# Fitting a nanobody to Gar1

The surface this nanobody covers is a patch of strands and loops, with exposed leucines and phenylalanines among charged side chains. It belongs to Gar1, an H/ACA RNA-protein complex protein from Caldisphaera. All structures and binding effects here are computed, and only experiments could confirm them.

Target sequence: MYNKKGEVLLPVPSNKKLELLGKPRNIIFNYILVNIENKGLKLKINSNVYDSKFNLIGKISDIIGNVNKPYAVVKLSKDKINMNDVFFVEVKRYWNRYHKR

Starting nanobody: DVQLQESGGGSVQAGGSLTLSCTASGLTDSNNYMGWYRQAPGKERELIATISDDRNKYYKDSVQGRFIITRDNTGDNTKSTVTLQMNRLKPEDTAVYYCNTFYSLGGRETWGQGTRVTVSS

Computed backbone of the complex, before any changes:
């Protein structure tokens, strides 16, 4: 579960999955605004956010904007962010365990 | 363990088409996205297209409208075949193309050798 430095290792599969979040818009201090490009997505505060190389980049801090153009506010946990990337968010996989098995 | 088998690729003139295929086995519930990355000489590997088990898709802007990703799941999604149809190819599409899934532990270890695509002017 933890490496020798006390860092959380990526877990063996759990009750969670990744869903497309969207492309970054801009960085403000230690937060990044991300377009919500998956309109059916139900975001929860503190959900983990990953880049396209599966690196943790931060957690959902807030959801802002109007219903037609919402943005996720992500509190960054790393210094270097590729602004030409696309991000993904962990969501609960409450039906997957019944769906395939 | 997830196992990937890539096929397709080759050389083509600009404006031509190629189809890449990737068959994955040993998928779990957490391997819900499969996709294609590419790496041109001297550049970092980049995600260009991905597709979920629910057929949610992403395309990088540089390939949007030219590349088509599709996915065919067998049975309970423990095996999947993902196809990348690449149309109107440009010399800048020249790269090694890699198939992968997002939740593979140590994602780099599950990368195949890649499939070379060369597009001539």

Numbering runs sequentially along each chain, without an antibody scheme. Initially, binder Y33, L47, T50 and F102 gather around target F88. Binder D29 and S30, in the CDR1 loop, meet target R93, while the framework forms salt bridges to target K23 and K53.

## CDR1 and CDR3 beside the target's basic residues

What does D29F/S104A do to the starting design? The modelled interface deteriorates. Beforehand, D29 lies against target R93, and S104 in CDR3 has no stable partner. The mutant cannot be placed reliably, so contacts cannot explain the loss or assign it to either edit.

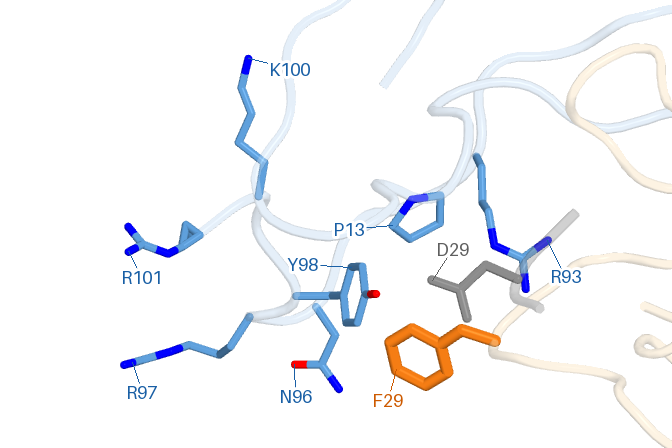
D29F is shown with target P13, R93 and Y98, with the old side chain gray, the new one orange and target residues blue. Each close-up shows one of several predicted models, with close polar atoms joined by dashes; the description keeps to bonds found in a majority of the models.

How does L105P/E109Q, in CDR3, fare? It is predicted to bind much more tightly and becomes the running best. The pose shifts: where L105 only grazed target V12, P105 rests on target S14, and Q109 reaches target F54 from a previously unengaged position. Binder N32 loses target K17. Proline may stiffen the loop, and a neutral amide may suit an aromatic neighbour better than a carboxylate, but their contributions cannot be separated.

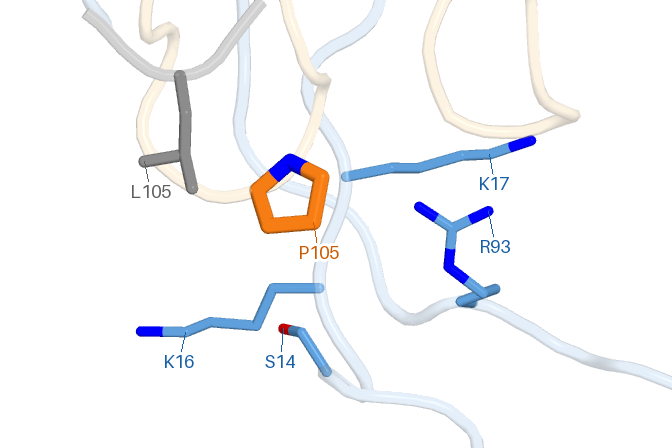
L105P appears near target S14, K16, K17 and R93, with the old binder overlaid on the new pose.

What follows from adding S30W/S104E? Predicted binding weakens. In CDR1, W30 lies against target S14 and R93, where serine only brushed R93. E104 keeps the serine's contact with target K17 and adds a salt bridge to R93. These apparent gains do not explain the decline.

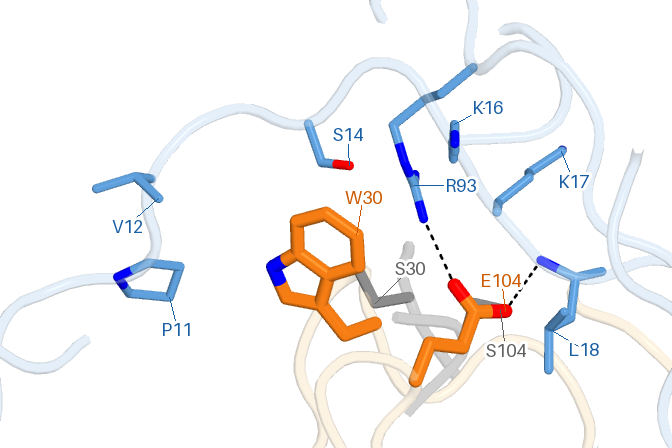
S30W/S104E is shown with target S14, K17 and R93.

## CDR2 and the target's strands

Does D54S in CDR2 matter? The modelled interface improves, and the edit joins the running best. Neither side chain holds a steady target contact. However, binder D54 sat near target E19 in the starting pose, so removing its negative charge may relieve a longer-range repulsion.

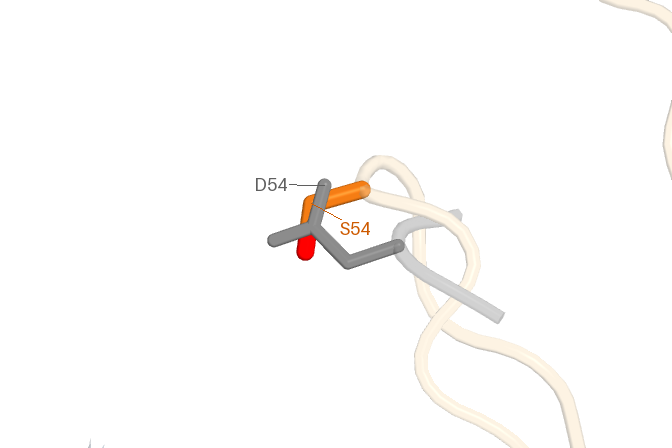
D54S is shown with no target residue close enough to draw.

What about S104A alone? This mutant is predicted to bind far more weakly. Both side chains touch target K17, but alanine lacks the hydroxyl that hydrogen-bonds to the backbone of target L18. That bond probably helps locate CDR3 in this pose. Binder Y58 also loses target K23, and new CDR1 contacts with target K16 and K17 do not compensate.

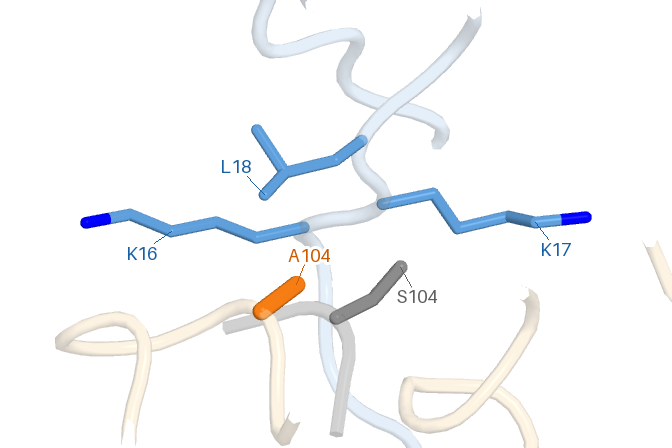
S104A sits beside target K16, K17 and L18.

How does CDR2 respond to Y58L? The modelled interface deteriorates sharply. Y58 spans target L20, K23 and V86, whereas the leucine mutant has no dependable pose. A broad aromatic ring plausibly covers these aliphatic surfaces better than a shorter, branched side chain.

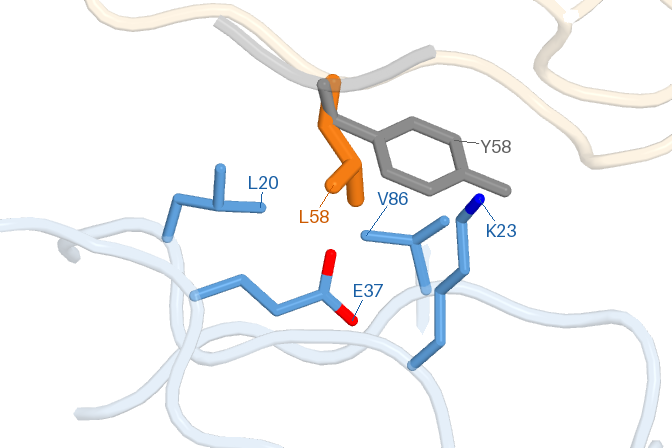
Y58L is shown among target L20, K23, E37 and V86.

## CDR1 and CDR3 around the hydrophobic patch

What comes of S30I/Y33R/F102Y/P105I? Weaker binding is predicted, with a shifted pose. Y33 touched target E19, L20 and F88 and hydrogen-bonded to E19 and the L20 backbone; R33 retains only F88. Y102 keeps target L18 and F54 but loses F88. I30 gains target P11, V12 and P13, while I105 only skims target S14. Disrupting the aromatic contacts may outweigh the gains, although no edit is isolated.

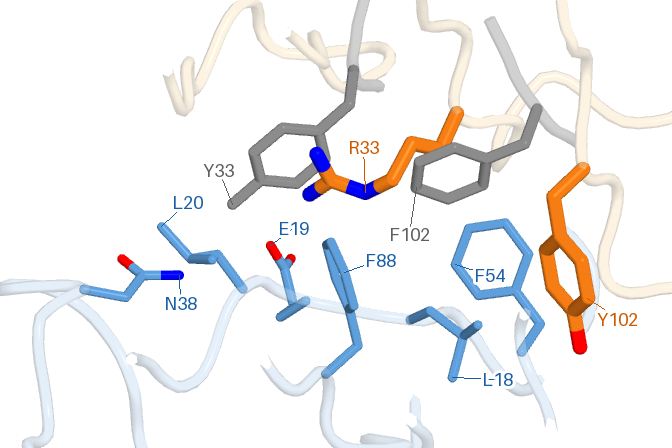
Y33R/F102Y appears with target L18, E19, L20, F54 and F88.

Where does Y103H/G107F take the design? Its modelled interface is much poorer. In CDR3, H103 loses a faint contact with target V12, and F107 presses against target K16, K17, L18 and E90. The binder shifts, separating its F102 from target F88, Y58 from target K23 and K60 from target N84. The new ring may win its contacts at the expense of established ones.

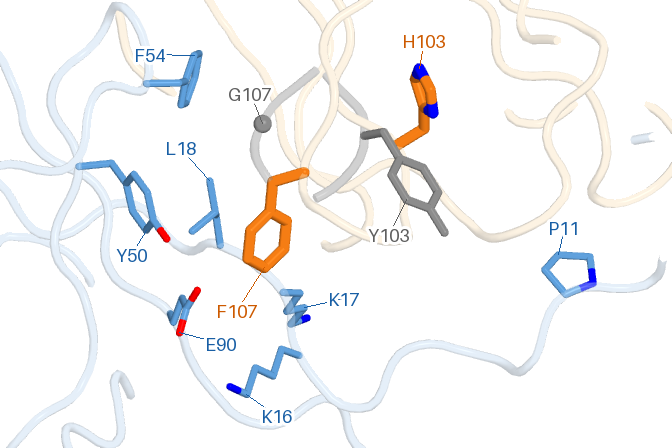
Y103H/G107F is shown with target K16, K17, L18 and E90.

And S104G/G107F? Predicted binding falls steeply. F107 reaches target K17, L18 and E90, but binder positions 104 and 32 both lose hydrogen bonds to the L18 backbone. Added bulk seems a poor substitute for those bonds, though G107F is never tested alone.

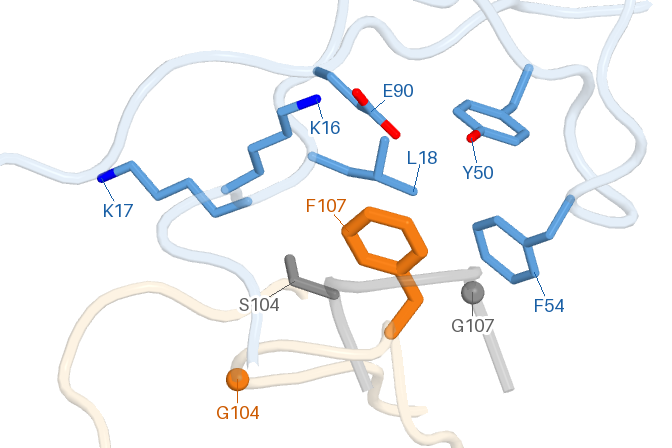
S104G/G107F is drawn near target K17, L18, F54 and E90.

## CDR1 and the target's loops

What does D29F do by itself? The modelled interface deteriorates greatly. A salt bridge to target R93 gives way to ring contacts with target P13, R93 and W95. As the pose moves, binder Y33 loses its hydrogen bond to target E19, Y58 leaves target K23 and F102 leaves target F88. The local packing apparently cannot repay these losses.

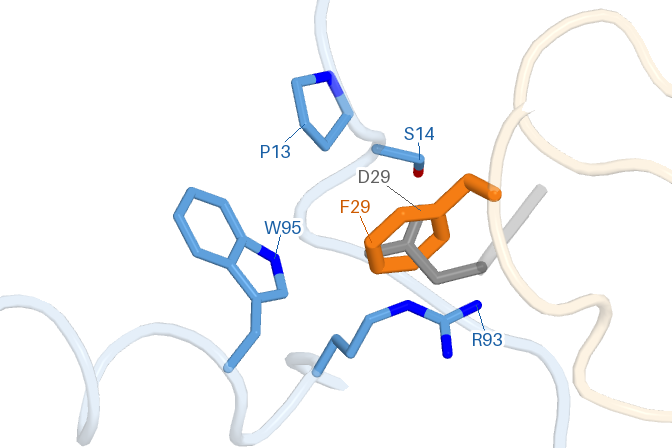
D29F appears with target P13, S14, R93 and W95, with the old binder overlaid on the new pose.

What happens with D29F/N31I/K57P/Y103D? This mutant is predicted to bind more tightly, and all its edits enter the running best. F29 trades the salt bridge for target P13 and W95, I31 brushes target R93, and P57 in CDR2 loses a slight contact with target L20. In the shifted pose, the backbones of binder D103 and S30 hydrogen-bond to R93, while Y33 moves its packing from target E19 and L20 to L18. The accompanying edits may accommodate F29 by giving R93 other partners, but none can take individual credit.

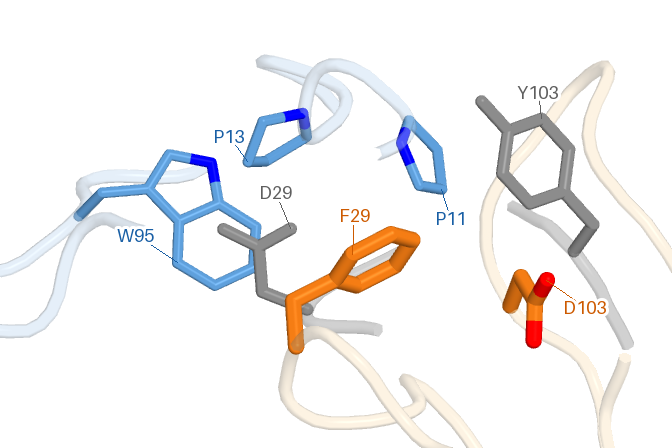
D29F/Y103D is shown with target P11, P13 and W95, with the old binder overlaid on the new pose.

## The centre and rim of the interface

How does R55G/S104A compare with this running best? It is expected to bind more weakly. Position 55 in CDR2 has no steady partner either way. Position 104 has only glancing contacts, with target S14, K16 and R93 before and S14, K16, K17 and L18 afterwards. The serine's bond to L18 is already absent in this pose, so the contacts offer no clear cause.

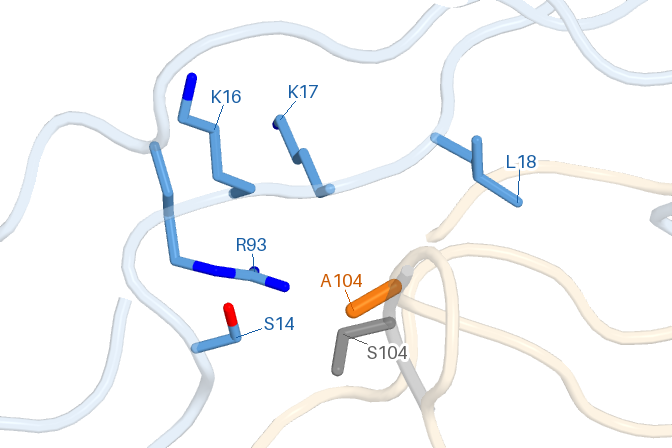
S104A is shown among target S14, K16, K17, L18 and R93.

What is the effect of Y33G/F102D? The modelled interface deteriorates severely, leaving no reliable pose. Both original rings cover target L18 and F54, and Y33 also reaches target F88 and the L20 backbone. Glycine removes one ring and aspartate brings charge to a nonpolar patch, which together probably dismantle the core.

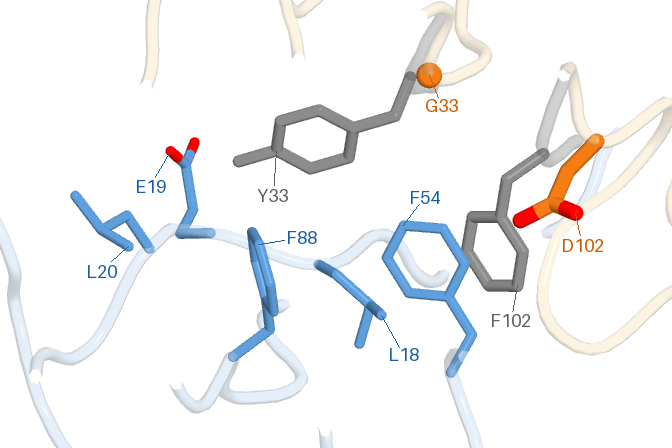
Y33G/F102D appears with target L18, L20, F54 and F88, with the mutant overlaid on the earlier pose.

What does R55G do alone? Predicted binding is essentially unchanged, and the edit is not kept. Neither residue engages the target steadily, although binder F29 gains target V12. This points to S104A as the likely liability in the earlier pair.

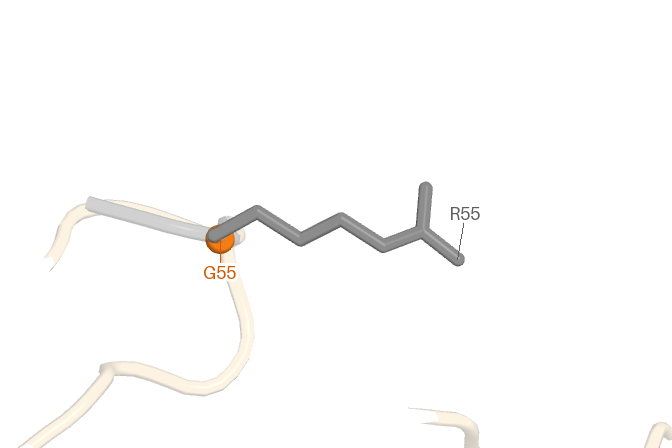
R55G is shown with no target residue within drawing distance.

How does S54W/P105H turn out? The modelled interface worsens. Binder position 54 only grazes target K17 with either side chain. P105, by now nestled against target K16, K17, L18 and E90, becomes a histidine that scarcely reaches target S14, and CDR1 loses contacts too. Losing the proline's compact fit is the likelier cause, though unproven.

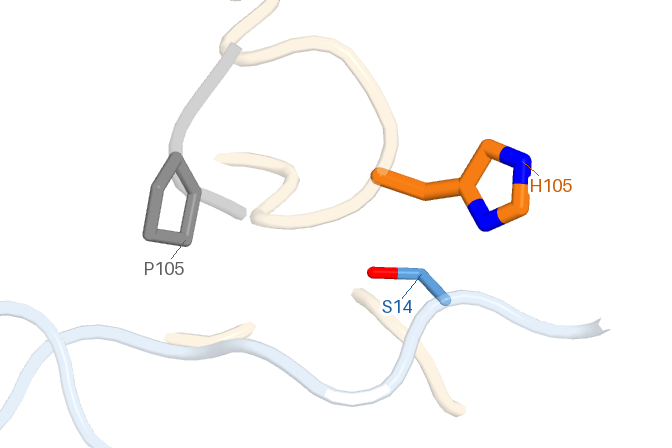
P105H appears beside target S14, with the old binder overlaid on the new pose.

Does T28A in CDR1 make a difference? Predicted binding holds about level, and the running best stays. Neither threonine nor alanine makes a lasting target contact, consistent with a peripheral position.

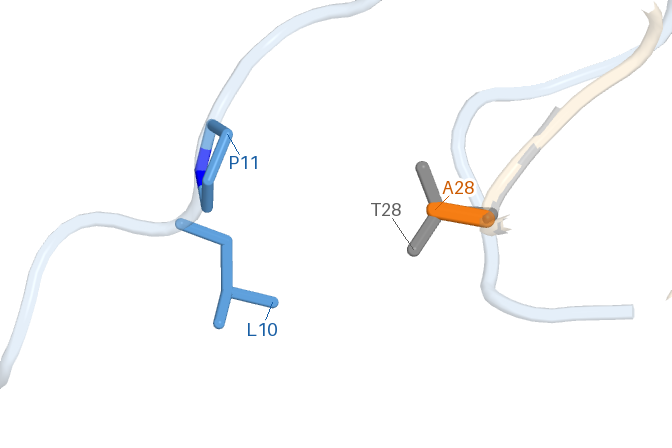
T28A is shown near target L10 and P11.

What about N100S in CDR3? The mutant is predicted to bind more weakly. Serine loses the asparagine's slight contact with target F54. Elsewhere, binder Y33 leaves target F54, F29 leaves target W95, and the salt bridge to target R93 passes from binder D53 to D103. Other contacts are gained, so the cause is uncertain; N100 may support the surrounding loops.

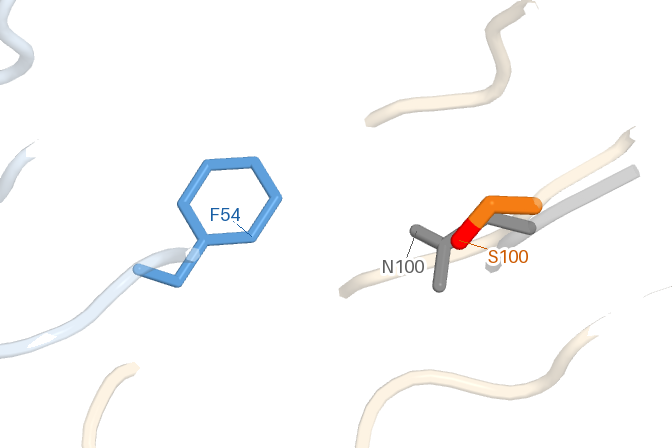
N100S is shown beside target F54.

## The whole interface

The best design carries D29F/N31I/D54S/K57P/Y103D/L105P/E109Q. Its interface is modelled with confidence, and it is predicted to bind far more tightly than the start.

Final sequence: DVQLQESGGGSVQAGGSLTLSCTASGLTFSINYMGWYRQAPGKERELIATISDSRNPYYKDSVQGRFIITRDNTGDNTKSTVTLQMNRLKPEDTAVYYCNTFDSPGGRQTWGQGTRVTVSS

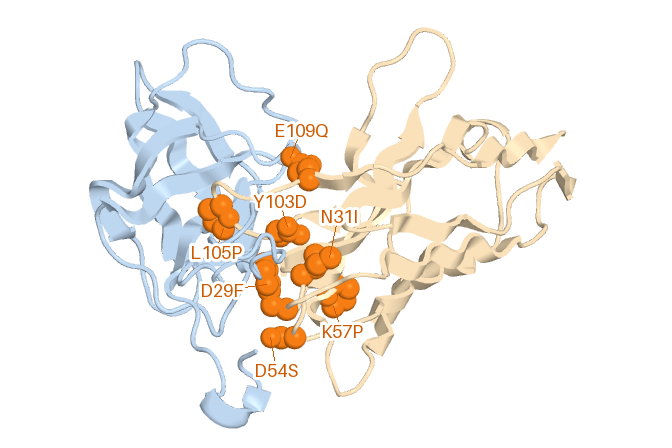
The final complex shows the target in pale blue, the binder in pale orange and the changed side chains as orange spheres.

The predictions favor aromatic binder residues at the centre: Y33 and F102 over target L18 and F54, with Y33 also reaching F88, and Y58 against target V86. Around them, they favor compact P105 against target K16 to L18, neutral Q109 beside target F54, and serines at binder positions 54 and 104. Binder N32, Y33 and Y37 hydrogen-bond to the target backbone, while acidic D53 pairs with target K17 and R93, and D61 with target K23. Binder F29 suits target P13 and W95, but is favored only with its accompanying edits.

The predictions disfavor removing the central rings, shortening binder N100 or S104, and the tested combinations that add bulk at binder positions 30 or 107. On this surface, a new contact is worth judging alongside whatever it displaces.